Researcher: The target is a peptidylprolyl isomerase from Trypanozoon, possibly a single domain of it, and the binder is a nanobody. Numbering runs sequentially along each chain, not by an antibody scheme.

Target: MPLQYDIITKGTGPCPKAGDSVTVRAAGFFPDGRIFWPAKGGTESFSFRVGLGHVIRGWDEAVLQMPLGEKAKIAMTSEYAYGTKGFPEWGIEPGASLVFEMELVAIN

Starting nanobody: QVQLVESGGGLVQAGGSLRLSCAASGRTDRIMLIGWFRQAPGKEREIVGAISWNGASAYYADSVRGRVTISRDYAQNTVYLQMNSLKPEDTAVYYCAALVSPAAPDPTEPSNYDYWGQGTQVTVSS

Folding the sequences together gives this model.
Amino acid sequence: MPLQYDIITKGTGPCPKAGDSVTVRAAGFFPDGRIFWPAKGGTESFSFRVGLGHVIRGWDEAVLQMPLGEKAKIAMTSEYAYGTKGFPEWGIEPGASLVFEMELVAIN
Amino acid sequence: QVQLVESGGGLVQAGGSLRLSCAASGRTDRIMLIGWFRQAPGKEREIVGAISWNGASAYYADSVRGRVTISRDYAQNTVYLQMNSLKPEDTAVYYCAALVSPAAPDPTEPSNYDYWGQGTQVTVSS
């Protein structure tokens, strides 16, 4: 499965629509559980406009289906992340799968 | 919030060297990368290079290949851009920027950087 979505805390609000400004709290992990972001550990807030390619594909697709208030673990293959190019500056090798813990905390 | 202040710009003769500094303050624990960018008159802002906040890896644009080095002073939360063999075409305002996004698709694109310094002028004379 290129994108796996496992609910941690079920959200009750609406899902965002493409073009909405959203705020998520997130942490990024390699498949072995090592955190690559945030550097200090834990989670960090980040705002972006969803569905416009301003973030990697896995984020756009996961957040569009995420109800406000939901927290989930999202596993993605490289096609949904950084592809065959990777992101070596963050230690993300070509072809790497990634896992994000993500909570949708605000729409707009 | 992250705040960035560049320093070290000035006038230098072609062939010379210059070291720029980028002092970071505030929520520096959020930083993924520090990027150095430059903007020459009439041109778009372009990447010079970037360093991961932990200092483990660096990227350099082809236009400065072999002439620049980016390093970090962990004690002072400062990133340096060492520029050697300077040419008149290196004349620009130089900016440091912080990327804090965990999902930015391209670290060479200025629009993916969240915080910017005010810039420091570098002028290379013949």

What is the site like?

Modeller: It is rich in aromatic residues, including Trp37, Phe46, Trp59, Tyr82 and Trp90, with some polar and charged neighbors. All structures and outcomes here are computed predictions, unconfirmed by experiment.

Researcher: What does S101N/D114K do in the binder's CDR3?

Modeller: The starting nanobody has no reliable placement, so neither old residue has known contacts. The mutant is favored by the calculation and becomes the running best. Asn101 meets target Phe46 and hydrogen-bonds to the His54 backbone, perhaps anchoring the loop. Lys114 has no lasting partner in this pose.

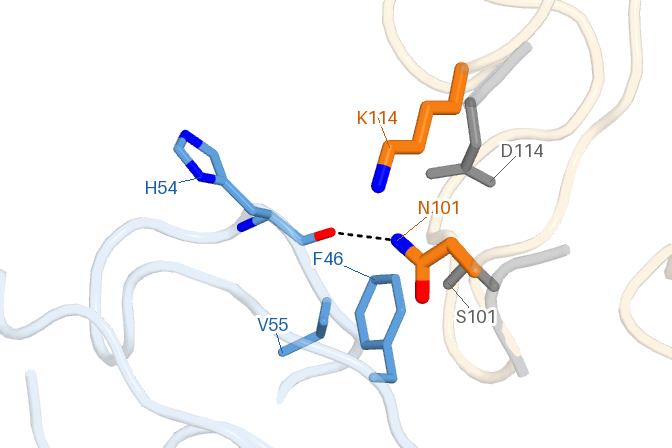
S101N/D114K near target Phe46, His54 and Val55, with old side chains gray, new ones orange and target residues blue. Dashes in these pictures mark polar contacts in a single prediction; some don't hold up in repeat predictions, and the text doesn't count them.

Researcher: And L99R/N101D/P102D? Binder Leu99 lies against target Trp90, Asn101 against Phe46, and Pro102 among Trp37, Phe46 and Trp59.

Modeller: It is strongly disfavored by the calculation, and no dependable pose remains. Burying three charges among aromatic rings is probably too costly.

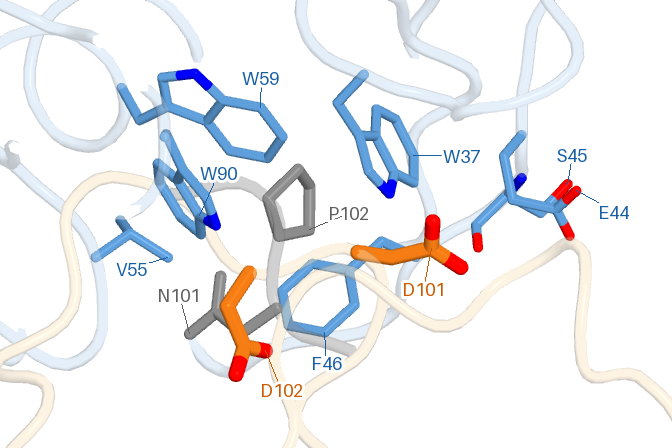
N101D/P102D laid onto the earlier pose, near target Trp37, Phe46 and Trp59.

Researcher: What about D29F/S111D? Binder Asp29, in CDR1, sits near target Glu44, while Ser111 has no regular contact.

Modeller: This mutant is predicted to bind more tightly and is carried forward. Phe29 rests against target Lys40 and Glu44, plausibly replacing repulsion between acids with packing. Asp111 finds no partner here.

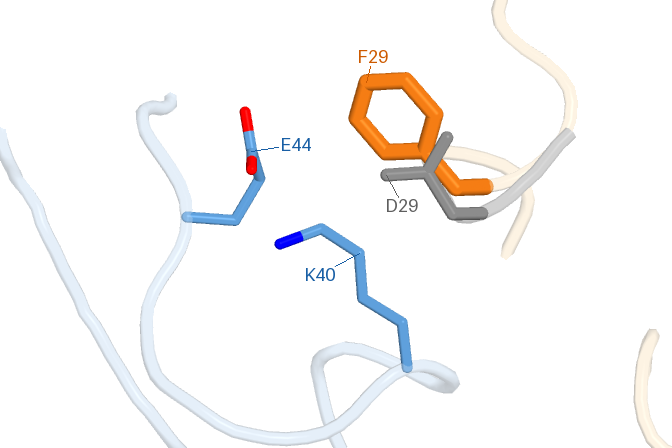
D29F beside target Lys40 and Glu44.

Researcher: How does M32R/V100S/E109Y fare? Binder Met32 contacts target Trp37 and Trp90, Val100 grazes Phe46, and Glu109 is unengaged.

Modeller: It is computed to be favorable and becomes the running best. Arg32 keeps both tryptophans, Ser100 meets target Trp37 and hydrogen-bonds to Glu44, and Tyr109 reaches His54. The pose shifts, giving up contacts at target Phe87 and Glu89 for others at Trp59, Tyr82 and Arg49. CDR3 may be better seated, but no single mutation can claim the credit.

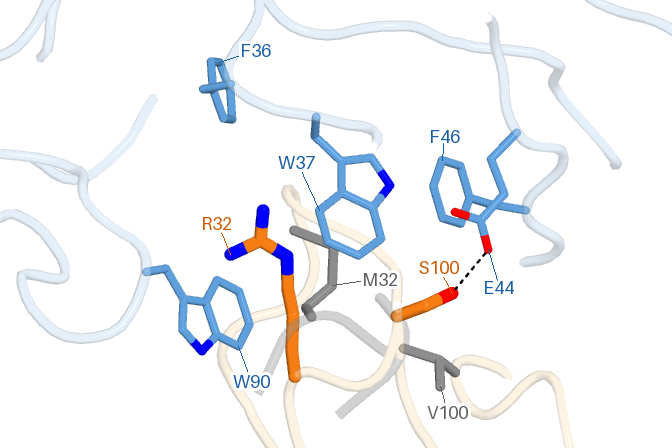
M32R/V100S near target Trp37, Glu44 and Trp90.

Researcher: Consider L99I/N101H/Y109F. Binder Leu99 skims target Trp90, Asn101 contacts Phe46 and Trp59, and Tyr109 leans on His54.

Modeller: The calculation disfavors it heavily, and its placement becomes uncertain. Histidine may fit poorly where asparagine sits, though any of these modest changes could be responsible.

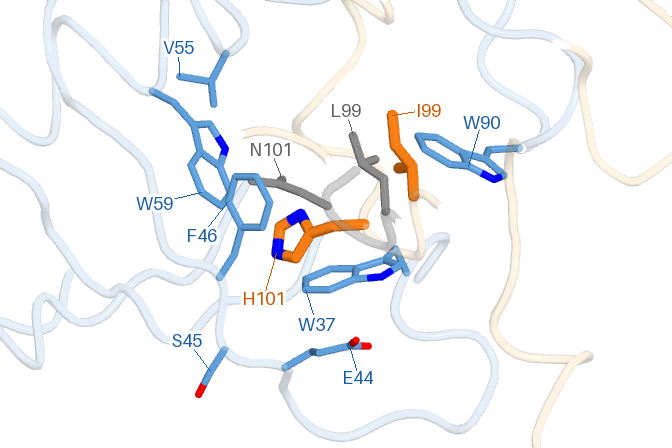
L99I/N101H near target Phe46, Trp59 and Trp90.

Researcher: And N54S/N112V? Binder Asn54, in CDR2, brushes target Glu89, and Asn112 hydrogen-bonds to the His54 backbone.

Modeller: Tighter binding is predicted, so both mutations stay. Ser54 still only brushes Glu89. Val112 lies against target His54, and binder Asp111 gains hydrogen bonds to His54 and the Arg49 backbone, which may outweigh the bond given up.

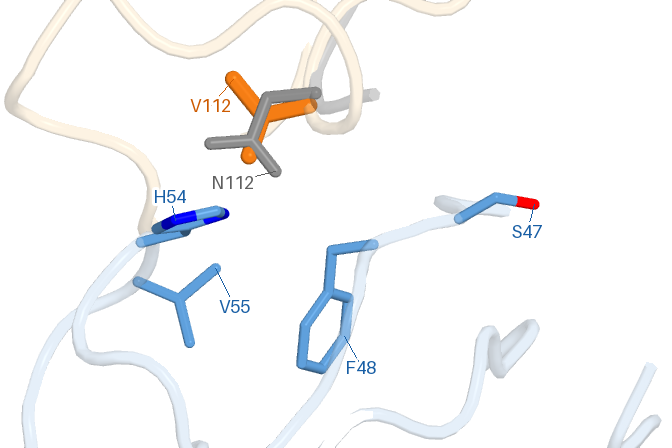
N112V near target His54 and Val55.

Researcher: F29D/Y109E/K114D restores three starting residues. Binder Phe29 contacts target Lys40 and Tyr109 contacts His54, while Lys114 now forms a salt bridge with Glu44 and hydrogen bonds with Ser45. What happens?

Modeller: It is predicted to bind far more weakly. None of the acids holds a contact, the pose moves, and binder Ser100 loses its hydrogen bonds. Negative charge near target Glu44 is a likely contributor.

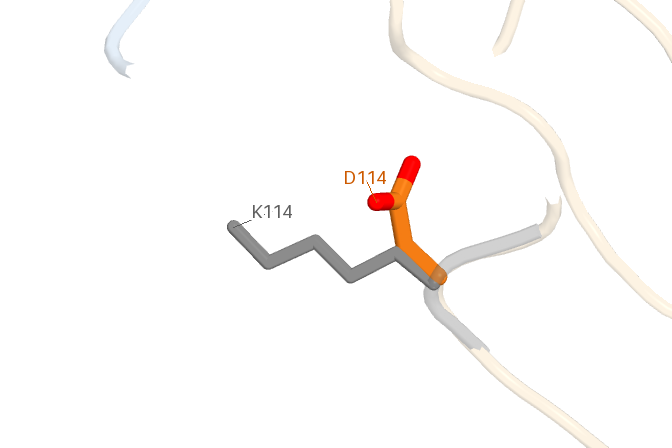
K114D with the old binder laid onto the new pose, and no target residue close enough to draw.

Researcher: What of K114T/Y115M? Binder Lys114 holds target Glu44 and Ser45, and Tyr115 just reaches Glu44.

Modeller: This is computed to be unfavorable. Thr114 only grazes target Ser45 and Phe46, Met115 is unengaged, and binder Ser100 again loses its bonds. Threonine presumably lacks the reach and charge for Glu44.

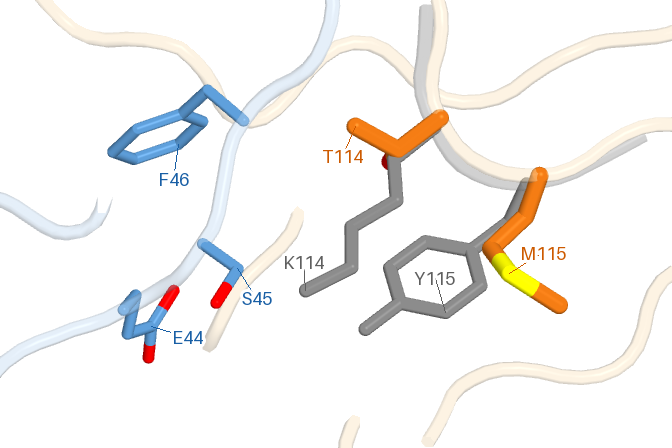
K114T/Y115M near target Glu44, Ser45 and Phe46.

Researcher: And S100V/P102V/A103E? Binder Ser100 bonds to target Trp37 and Glu44. Pro102 sits among aromatic rings, its backbone bonded to Tyr82. Ala103 contacts Ile56 and Trp59, pairing backbones with Ile56.

Modeller: It is sharply disfavored by the calculation, leaving no trustworthy pose. Losing a hydroxyl and proline's rigidity while burying an acid could each hurt.

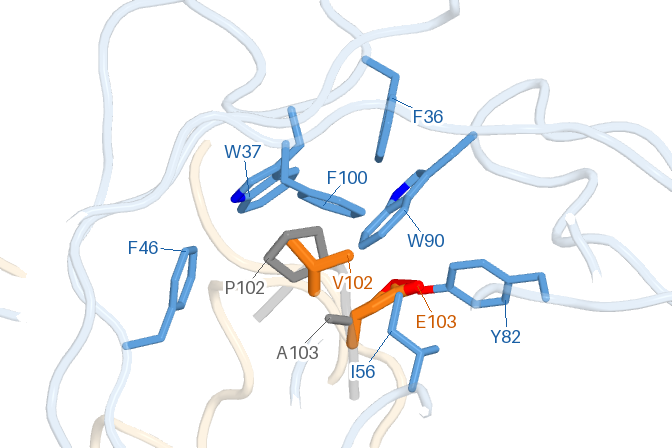
P102V/A103E laid onto the earlier pose, near target Trp37, Ile56 and Tyr82.

Researcher: How about L33A/A56R/P107F? Binder Leu33 and Pro107 have no stable contacts, and Ala56 is at the fringe of target Glu89.

Modeller: The calculation favors it, making it the running best. Phe107 settles against target Phe87 and Trp90, Arg56 lies along Glu89, and binder Pro102 adds Phe36. Ala33 makes no contact. More aromatic packing and a positive charge beside an acid could both help.

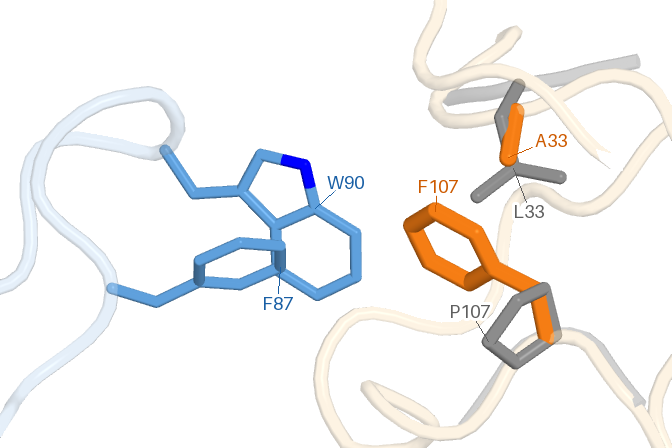
L33A/P107F with target Phe87 and Trp90.

Researcher: What does A103F/K114R/Y115K do? Binder Ala103 adjoins target Ile56 and Trp59, Lys114 pairs with Glu44, and Tyr115 grazes it.

Modeller: Much weaker binding is predicted. Phe103 reaches several target aromatics, but the pose shifts and CDR1 contacts are lost. Arg114 forms no salt bridge despite its charge, and Lys115 is unengaged. The larger ring may force the binder out of position.

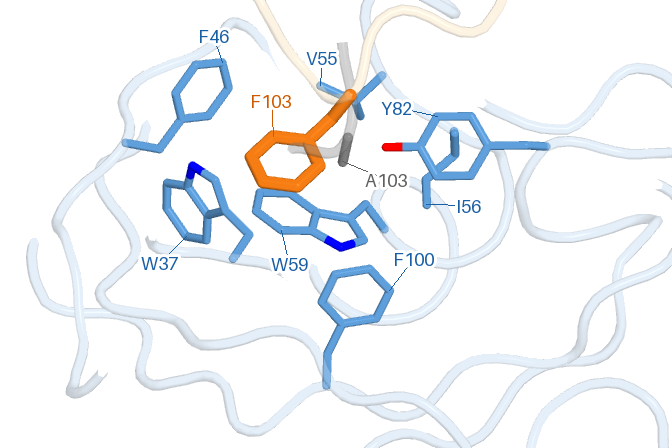
A103F among target Trp37, Phe46, Trp59 and Phe100.

Researcher: And F29I/S100T? Binder Phe29 covers target Ala39 and Lys40, and Ser100 bonds to Trp37 and Glu44.

Modeller: It is computed to be very unfavorable. Ile29 merely skims target Glu44, while Thr100 touches Trp37 without either hydrogen bond. Branching may crowd position 100, and isoleucine lacks the ring's broad face.

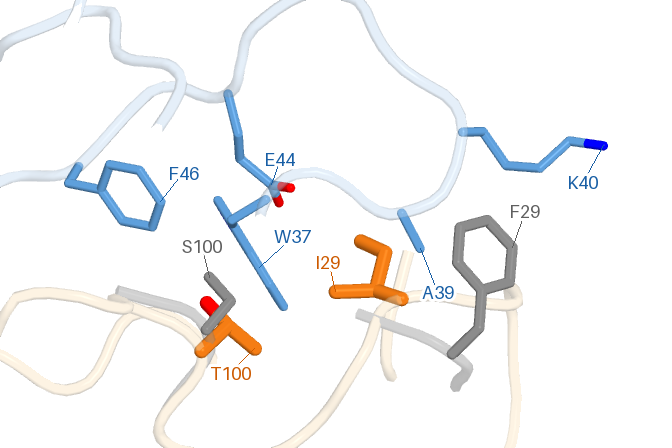
F29I/S100T near target Trp37, Lys40 and Glu44.

Researcher: Take R32I/L99Q/N101Y. Binder Arg32 spans target Trp37 and Trp90, Leu99 grazes Trp90, and Asn101 contacts Phe46 and Trp59.

Modeller: The calculation strongly disfavors it. Ile32 keeps only Trp90, and Gln99 disengages. Tyr101 adds target Trp37, but binder Pro102 loses Phe46 and Ala103 loses its packing with Ile56, suggesting that tyrosine displaces its neighbors.

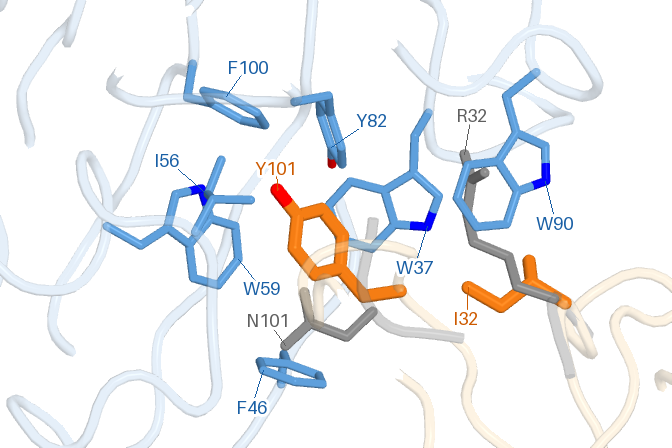
R32I/N101Y near target Trp37, Phe46 and Trp59.

Researcher: What about I31W/Y109T/K114Q? Binder Ile31 brushes target Trp37, Tyr109 rests on His54, and Lys114 bridges to Glu44.

Modeller: It is predicted to bind much more weakly. Trp31 and Thr109 hold no contacts, and Gln114 lies against target Phe46 instead. The pose moves and CDR2 contacts with Glu89 are lost, possibly because the anchors at 109 and 114 are gone.

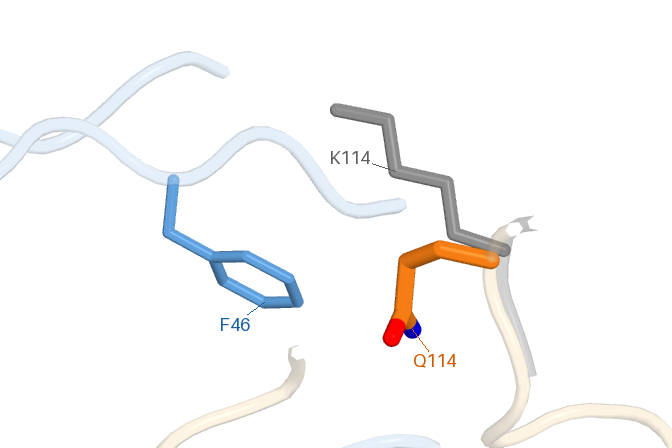
K114Q near target Phe46, with the old binder laid onto the new pose.

Researcher: And S54R/S57G/P102V? Both binder serines now hydrogen-bond to target Glu89, and Pro102 contacts Phe36, Trp37, Phe46 and Trp59.

Modeller: That is computed to be highly unfavorable. Both bonds vanish, and binder Ser52 and Arg56 also release Glu89, which seems to suit hydroxyls better than another arginine. Val102 trades target Phe46 and Trp59 for Trp90 and Phe100, perhaps a poorer fit.

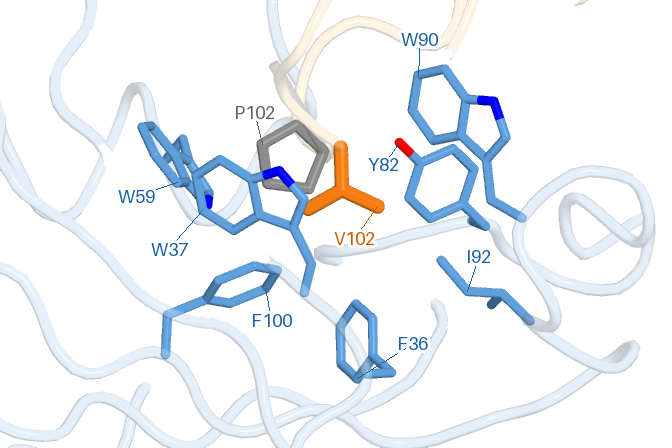
P102V near target Phe36, Trp37, Trp90 and Phe100.

Researcher: How does F107M/D111E fare? Binder Phe107 contacts target Phe87 and Trp90, and Asp111 bonds to His54 and the Arg49 backbone.

Modeller: It is heavily disfavored by the calculation. Met107 leaves the aromatics, and Glu111 touches Arg49 without the hydrogen bonds. Ring shape and side-chain length probably matter beyond hydrophobicity and charge.

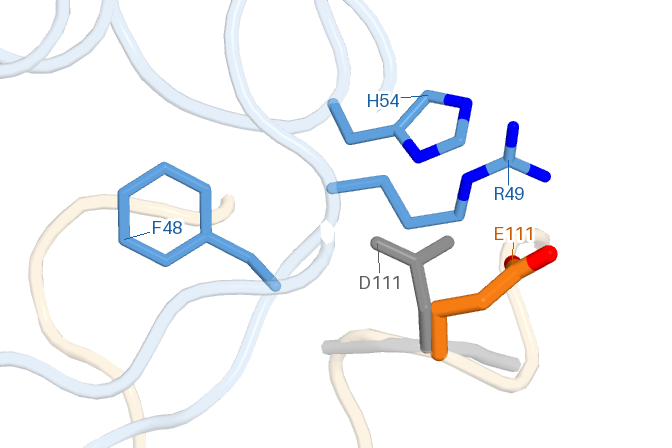
D111E near target Arg49 and His54.

Researcher: Which design is best overall?

Modeller: The one completed by L33A/A56R/P107F, which also carries S101N, D114K, D29F, S111D, M32R, V100S, E109Y, N54S and N112V. The calculation favors it greatly over the start and places it confidently.

Final nanobody: QVQLVESGGGLVQAGGSLRLSCAASGRTFRIRAIGWFRQAPGKEREIVGAISWSGRSAYYADSVRGRVTISRDYAQNTVYLQMNSLKPEDTAVYYCAALSNPAAPDFTYPDVYKYWGQGTQVTVSS

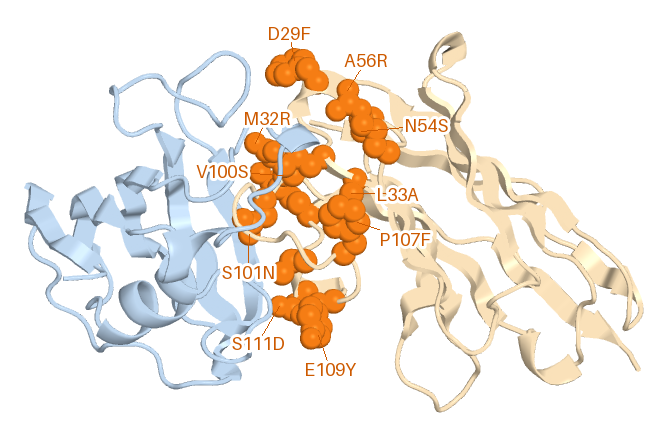
The final complex, with the target pale blue, the binder pale orange and side chains differing from the start as orange spheres.

Researcher: What does this target want from a binder?

Modeller: The predictions favor compact binder residues, Asn101, Pro102 and Ala103, in the target's aromatic pocket, with backbone bonds to its Tyr82 and Ile56. Larger side chains suit the rim: binder Phe29 at target Lys40, Arg32 at Trp37 and Trp90, Phe107 at Phe87 and Trp90, and Tyr109 with Val112 at His54.

Among polar partners, the predictions favor binder Ser100 and Lys114 for target Glu44, Asp111 for Arg49 and His54, and Ser52, Ser54, Arg56 and Ser57 for Glu89. They disfavor charge or bulk at binder positions 101 to 103, acids near target Glu44, and even similar-looking replacements for Ser100, Asp111 or Lys114. Because mutations come in groups, each single preference remains an inference.